Mutating a nanobody against structural protein P5

The target is structural protein P5: MKSRGLRNNNPLNIRHSGEKFQGEIKGKDKSFKTFSSLPYGYRASFVILGTYLSHGLNTVEKIITHWAPSTENDTESYIAHVERWSGVPRNKELTARDGSEYILIVAAMSFVENGQNADISAVQAGLNLQTKIKIQ

The starting binder is a nanobody of 120 residues: EVQLLESGGGEVQPGGSLRLSCAASGFTDIIIASSWYRQAPGKQREWVSEILSNGILNYAESVKGRFTISRDNAKNTLYLQMSSLRAEDTAVYYCAKFTPSDSGIHKTHWGQGTLVTVKP

This is the structural model for those sequences.
């Protein structure tokens, strides 16, 4: 049986908000967004992490602290697992949201959220959807 | 109610071996990582080893080649086989399991610990 995030095509469990992402559809989950396909769920994740980068949240530690705040989560364990899975040191400053490091980080976060290996082809497709659409 | 119960600690000579066990009960969520941690007197708790839900095994550099993590899913039990023990391995060893909940909140559950003493 698929995890909640994978059933929603929302592998990083992005919560409902006033913002609507490309590929977002009306779903039945009251807490988390639903996407039409897995690549669109990953695309939205890259968009959010890109926004984090633009606001100075440019390390694994900063990203996860914002994503899974310690007021509700074991944030340290989340950071540690992302660091070990991705091979990206927690304090390494990230500069390019379309770089290989962000692919590894999103895949690691997908694993932590779902307990299953990320479909790397879907992760890459999500990244490509962001780059293709972001012509400015 | 979630419970983790460690056993198998004790005194051992340098170079000796011990096998730790951690019996788990009451877990209803997926377990992302099953882990061993240790805390030596006066030191911070440190990560030792883990089994991820996808079966990947990871070890701290200080224990690679000497410790082996394993599990028996039928008995819901996590193991740590420790070999070539050294004085610096003396610590209370803790079992931990990292889980999400349906609300998307991630928590670590801890056992009470089992003492391993390697005589100097």
């Amino acid at each position: 049986m698929k995890s909640r995030g994978l059933r929603n095509n929302n592998p990083l469990n992005i919560r409902h908000s006033g913002e609507k992402f490309q590929g977002e559809i009306k779903g039945k989950d009251k807490s988390f967004k639903t996407f039409s396909s897995l690549p669109y769920g990953y695309r939205a994740s890259f968009v959010i992490l890109g926004t984090y980068l633009s606001h100075g949240l440019n390390t694994v530690e900063k990203i996860i602290t914002h994503w899974a705040p310690s007021t509700e989560n074991d944030t340290e364990s989340y950071i540690a697992h992302v660091e070990r899975w991705s091979g990206v040191p927690r304090n390494k400053e990230l500069t390019a949201r379309d770089g290989s490091e962000y692919i590894l980080i999103v895949a690691a976060m997908s694993f932590v959220e779902n307990g299953q290996n990320a479909d790397i082809s879907a992760v890459q497709a999500g990244l490509n959807l962001q780059t293709k659409i972001k012509i400015q | 109610e979630v419970q983790l119960l460690e056993s198998g600690g004790g005194e051992v000579q340098p170079g000796g071996s011990l096998r730790l066990s951690c019996a788990a009960s009451g877990f209803t969520d997926i377990i992302i990582a099953s882990s061993w941690y240790r805390q030596a007197p006066g030191k911070q708790r440190e990560w030792v080893s883990e089994i991820l839900s996808n079966g990947i095994l990871n070890y701290a550099e200080s224990v690679k080649g000497r410790f082996t993590i394993s599990r028996d899913n039928a008995k819901n039990t996590l193991y740590l086989q420790m070999s070539s023990l050294r004085a610096e391995d003396t610590a209370v060893y803790y079992c931990a399991k990292f889980t999400p909940s349906d609300s998307g909140i991630h928590k670590t559950h801890w056992g009470q610990g089992t003492l391993v003493t390697v005589k100097p």

The site on P5 combines helical residues, including Tyr78, His81, Arg84, Phe111 and Val112, with loop residues such as Arg15, Asn73 and Asp74. The nanobody meets it with all three binding loops (CDR1, CDR2 and CDR3) and with its framework residue Trp47. Numbering runs sequentially along each chain and follows no antibody scheme.

Every structure here is modeled, and every verdict on binding is a prediction drawn from it, not a measurement. Each trial mutates the current lead, the best design so far, beginning with the starting binder.

Trial 1. Rank I30V+S103F against the current lead: which is predicted to bind more strongly? Result: The lead is. In CDR1, Ile30 grazes target Asn114 and Gly115, while the shorter valine brushes only Gly115. In CDR3, Phe103 keeps the backbone hydrogen bond that serine makes to target Arg15. These small differences do not explain the loss, and neither mutation can be blamed alone.

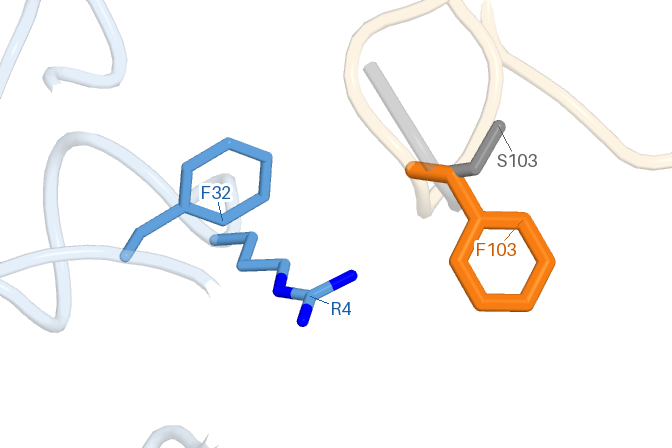
S103F beside target Arg4 and Phe32, with the old side chain gray, the new one orange and target residues blue. Each close-up shows one of several predicted models, with close polar atoms joined by dashes; some don't hold up in repeat predictions, and the text doesn't count them.

Trial 2. Is the nanobody expected to be a worse binder after H106I? Result: Yes, it is predicted to bind far worse. His106 in CDR3 rests against target Tyr78, while its backbone hydrogen-bonds to target Asn73 and Asp74. With isoleucine, the binder cannot be placed reliably. A side chain that branches next to the backbone may fit this spot less well than a flat ring.

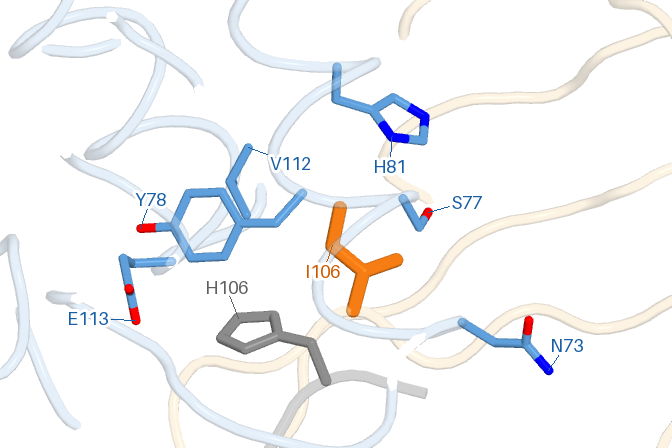
H106I among target Asn73, Ser77, Tyr78, His81, Val112 and Glu113.

Trial 3. Is there any predicted binding benefit from F98M? Result: None, it is modeled as a large liability. Phe98 in CDR3 lies against target Ser77, Tyr78, His81 and Val112. Flexible methionine may fill that space less well, but the model settles on no dependable arrangement to inspect.

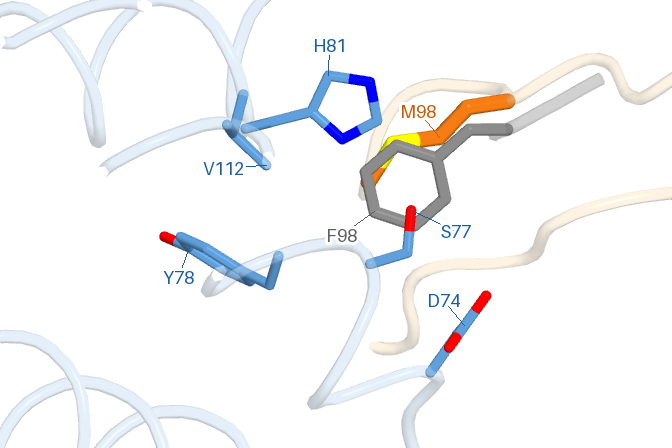
F98M with target Asp74, Ser77, Tyr78, His81 and Val112.

Trial 4. Imagine a binder that differs from the current lead only by L52I. How would its computed affinity compare? Result: It is predicted to be lower. Leu52 in CDR2 leans on target Phe111. Isoleucine keeps that contact and adds target Trp85, which also gains contact with binder Ile32 and a hydrogen bond from binder Glu50. The contacts do not explain the drop, a reminder that touching more of the target need not help.

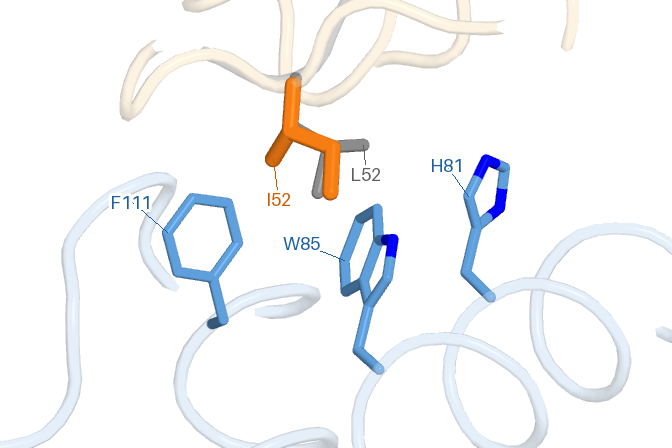
L52I beside target His81, Trp85 and Phe111.

Trial 5. Which is modeled to bind more strongly, E50T or the current lead? Result: The lead, by a large predicted margin. Glu50 in CDR2 forms a salt bridge with target Arg84 and a hydrogen bond to target His81. Threonine is shorter and neutral, and the variant has no trustworthy placement. Losing the charge pair is a plausible cause.

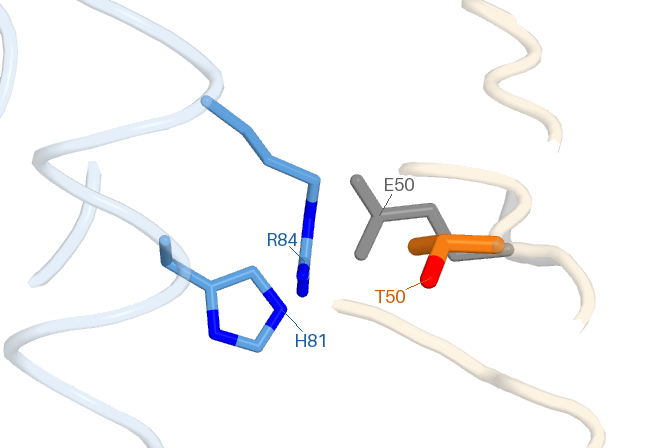
E50T laid onto the earlier design's pose, with target His81 and Arg84.

Trial 6. Does I32W+H106Y make the binder worse in the model? Result: Yes, predicted binding is far worse. Ile32 in CDR1 nestles against target Phe111 and Val112, and binder His106 meets target Asn73, Asp74 and Tyr78. Both replacements are larger, and the binding geometry becomes uncertain. Crowding is possible, but the effects of the two mutations cannot be separated.

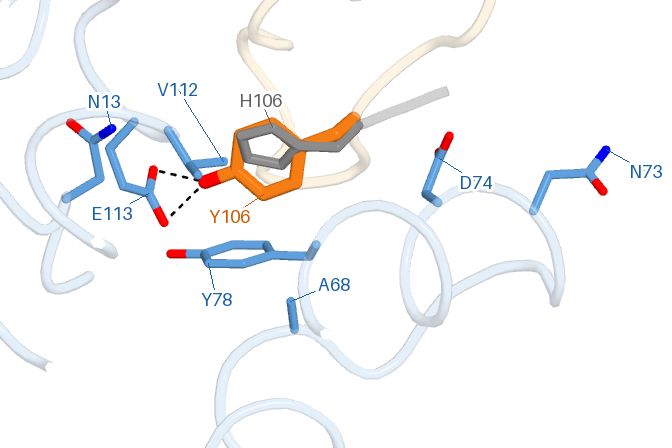
H106Y among target residues including Asn73, Asp74, Tyr78, Val112 and Glu113.

Trial 7. Does D102L bring any expected gain in binding? Result: None, it carries a large predicted cost. Asp102 in CDR3 hydrogen-bonds to target Arg4 through its backbone, and leucine does the same, so that bond cannot explain the result. Perhaps aspartate's negative charge suits the nearby arginine in a way that a hydrocarbon side chain cannot.

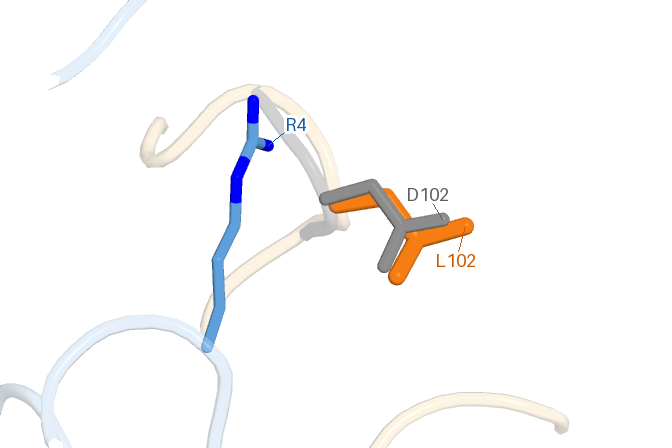
D102L beside target Arg4.

Trial 8. Suppose the only change is I32V. How would the modeled affinity compare? Result: It is predicted to be higher, and this variant becomes the current lead. Binder Val32 keeps the contacts with target Phe111 and Val112 and adds Trp85. Binder Ala33 shifts its contact, and Glu50 its hydrogen bond, from target His81 to Trp85, and Glu50 also lies against that ring. Removing one carbon may let this face settle more snugly on the hydrophobic patch.

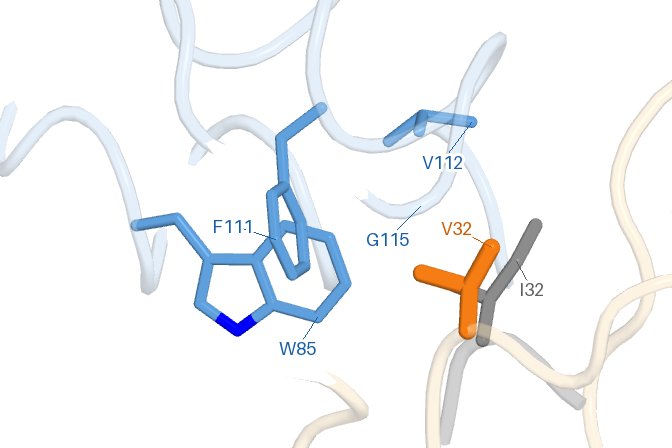
I32V with target Trp85, Phe111, Val112 and Gly115.

Trial 9. Rank E50M+L52I against the current lead: which should bind more strongly in the model? Result: The lead is predicted to be far stronger. Binder Glu50 now pairs with target Arg84 and hydrogen-bonds to Trp85, while binder Leu52 contacts target Trp85 and Phe111. The variant yields no credible complex. Methionine has length but no charge, so the missing salt bridge is a likely factor, though L52I may contribute.

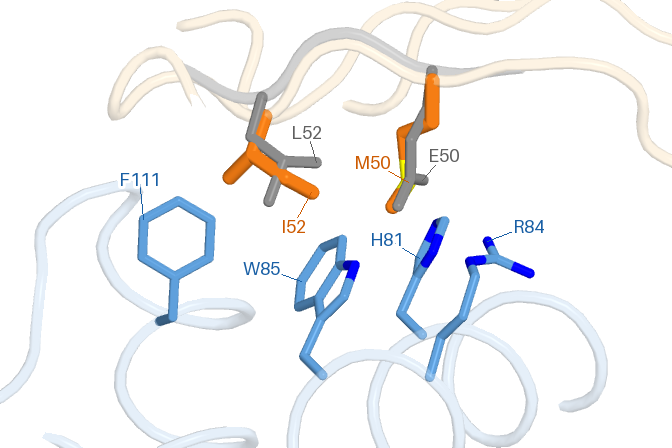
E50M+L52I laid onto the earlier design's pose, with target His81, Arg84, Trp85 and Phe111.

Trial 10. Is predicted binding worse after V32L+E50S? Result: Yes, it is computed to be far worse. Leucine adds bulk where binder Val32 meets target Trp85, Phe111 and Val112, and serine removes the charge that pairs with target Arg84. Either could explain why the model cannot position this variant with any certainty.

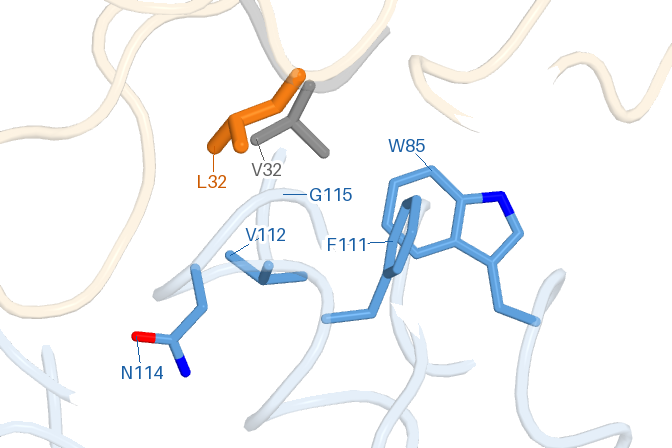
V32L laid onto the earlier design's pose, with target Trp85, Phe111, Val112, Asn114 and Gly115.

Trial 11. With Val32 in the binder, is there any predicted benefit from L52I alone? Result: None, it remains a predicted liability. Leucine and isoleucine both touch target Trp85 and Phe111, so the contacts give no reason. Since the swap loses in both backgrounds, leucine's branching pattern probably fits these rings better.

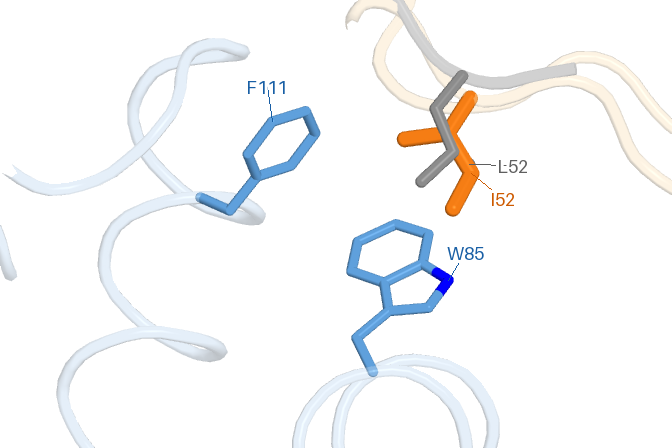
L52I beside target Trp85 and Phe111.

Trial 12. Picture the current lead with E50Q+S103Q. Where would its computed affinity stand? Result: Predicted affinity is far lower. Binder Gln50 hydrogen-bonds to target His81 but loses glutamate's links to Arg84 and Trp85. Binder Val32 and Ala33 also leave Trp85, and binder Pro100 leaves target Glu113. Binder Gln103 retains the backbone bond to target Arg15. Glutamine is nearly glutamate's shape, which points to charge as the issue, although S103Q may share the blame.

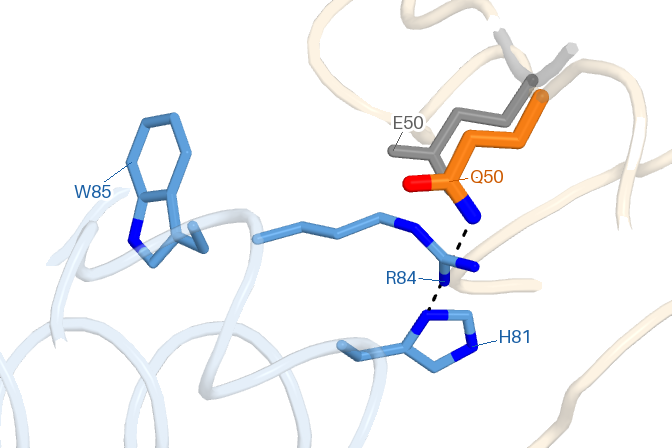
E50Q with target His81, Arg84 and Trp85.

Trial 13. Between N58F+S103D and the current lead, which is expected to bind more strongly? Result: The prediction favors the lead by a wide margin. In CDR2, Asn58 only skims target Trp85, whereas Phe58 lies against target Arg84. Binder Ala33 and Glu50 lose their packing with Trp85, and Glu50 gains a hydrogen bond to target His81. Binder Asp103 keeps the backbone bond to target Arg15. The new ring may disturb the neighborhood of the salt bridge, but its effect is not isolated.

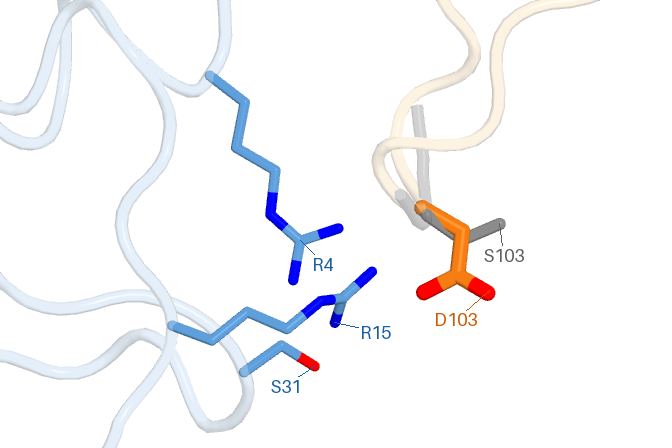
S103D near target Arg4, Arg15 and Ser31.

Trial 14. Is the binder modeled as worse after L52Y? Result: Yes, it is predicted to bind worse. Binder Tyr52 keeps leucine's contacts with target Trp85 and Phe111, and both touches and hydrogen-bonds to target His81. Trp85 gains binder Asn54 and Ile56 as neighbors but loses Val32, Ala33 and the hydrogen bond from Glu50. The larger ring seems to displace a better arrangement.

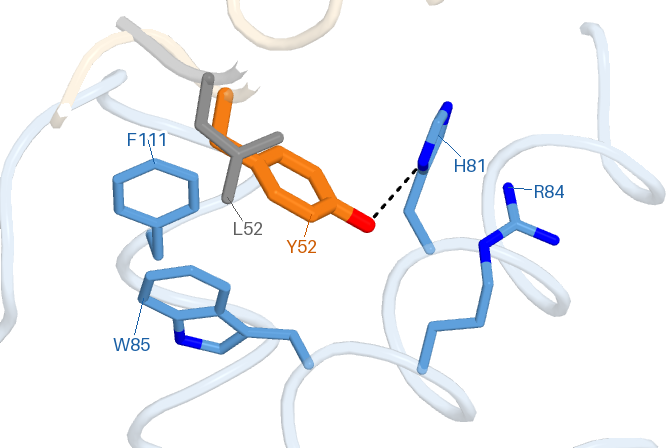
L52Y among target His81, Arg84, Trp85 and Phe111.

Trial 15. Is any binding benefit expected from P100M+G104R? Result: Yes, a predicted benefit, and both mutations join the current lead. In CDR3, Met100 touches target Glu113 as proline does. Binder Gly104 hardly reaches target Arg15, Phe32 and Asn73, but Arg104 lies along target Asn13, Phe32, Trp67 and Glu113 and hydrogen-bonds to the backbones of Asn13 and Trp67. Elsewhere, binder Glu50 gains a bond to target His81, while binder Ala33 and His106 lose packing with target Trp85 and Glu113, respectively. Arginine's reach may outweigh its closeness to the positively charged target Arg15, but the credit belongs to the pair.

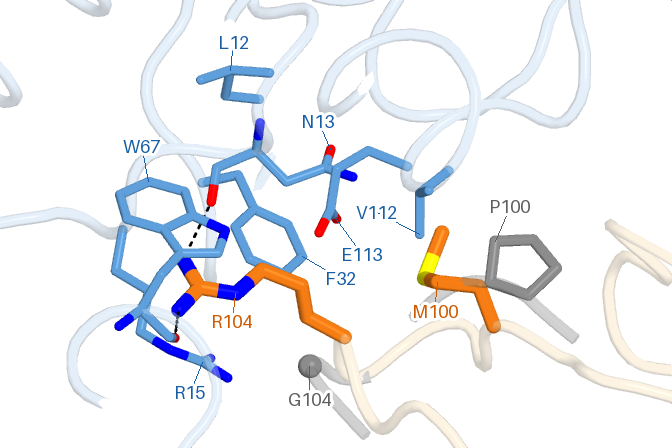
P100M+G104R with target residues including Asn13, Arg15, Phe32, Trp67 and Glu113.

Trial 16. Imagine the current lead changed only by F98N. How would its modeled affinity compare? Result: Predicted affinity is roughly unchanged, and the lead keeps Phe98. Asparagine gives up contact with target Tyr78 and Val112 but hydrogen-bonds to target Ser77 and His81. Binder Met100 reaches Val112, binder Ala33 regains target Trp85, and hydrogen bonds shift around binder Glu50 and His106. Polar bonds may make up for the lost ring in a way methionine cannot, though F98M is tested on an earlier lead.

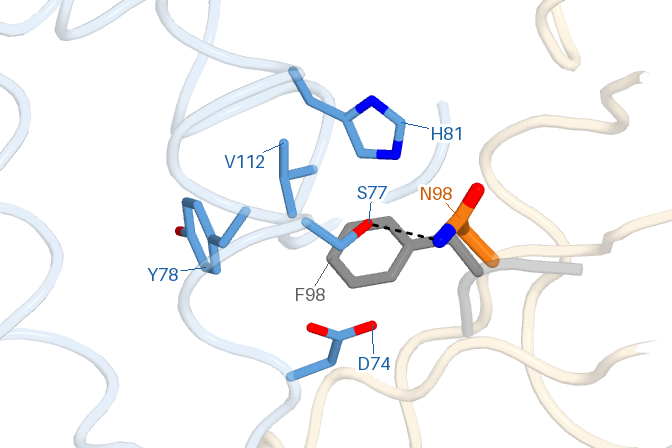
F98N with target Asp74, Ser77, Tyr78, His81 and Val112.

Trial 17. Rank H106F against the current lead: which is predicted to bind more strongly? Result: The variant appears stronger in the model and becomes the lead. Binder Phe106 gives up histidine's side-chain hydrogen bonds to target Asn73 and Glu113 but keeps the backbone bonds to Asn73 and Asp74. Its ring contacts target Asp74, Ser77 and Val112 as well as Tyr78. Binder Phe98 releases Tyr78 and Val112, binder Met100 gains Val112, binder Ala33 regains target Trp85, and binder Glu50 loses its bond to target His81. Given the loss with isoleucine, this spot seems to prefer a flat ring over hydrophobicity alone.

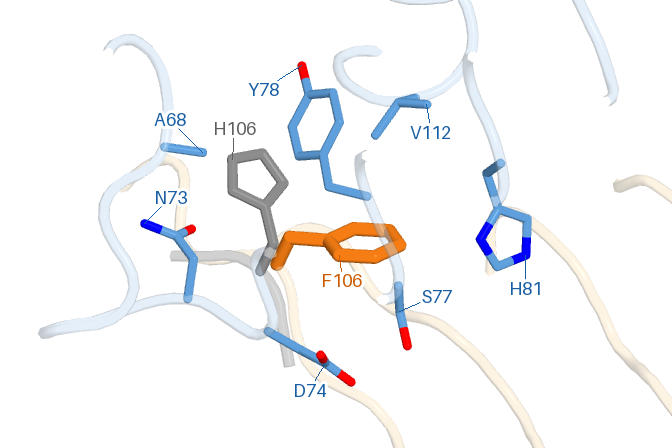
H106F among target residues including Asn73, Asp74, Ser77, Tyr78 and Val112.

The best design overall carries I32V+P100M+G104R+H106F. It is predicted to bind far better than the starting nanobody, and its interface is modeled with confidence.

Its sequence is: EVQLLESGGGEVQPGGSLRLSCAASGFTDIIVASSWYRQAPGKQREWVSEILSNGILNYAESVKGRFTISRDNAKNTLYLQMSSLRAEDTAVYYCAKFTMSDSRIFKTHWGQGTLVTVKP

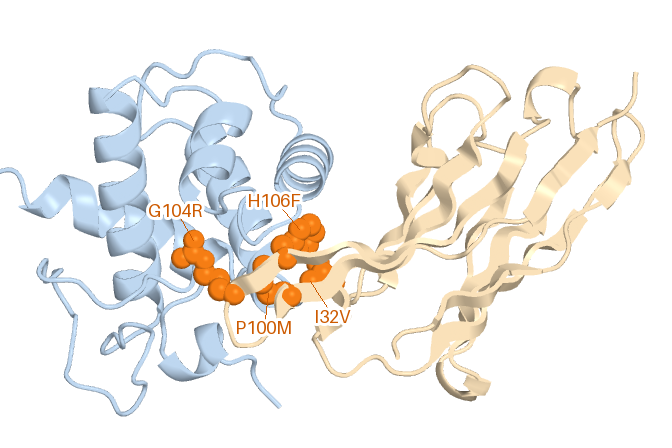
The whole final complex, with the target pale blue, the binder pale orange and the side chains that differ from the start as orange spheres.

On the target patch formed by Arg84, Trp85, Phe111 and Val112, the predictions favor a salt bridge beside compact hydrophobic side chains: glutamate at binder position 50, valine at 32 and leucine at 52. Every variant lacking Glu50 fares far worse, and isoleucine or tyrosine at 52 costs predicted affinity even when it adds contacts.

In CDR3, the predictions favor Phe106 against target Tyr78 and Val112, with its backbone bonded to the target's Asn73 and Asp74. They also favor binder Met100 and Arg104 together, the arginine reaching the target backbone at Asn13 and Trp67. Binder position 98 accepts phenylalanine or, in the one setting tried, asparagine. Binder Asp102 is worth keeping near target Arg4. Ser103 is the cautious choice at the next position, since its replacements all lose, though always alongside another mutation. The predictions advise against methionine at 98, leucine at 102 and isoleucine at 106.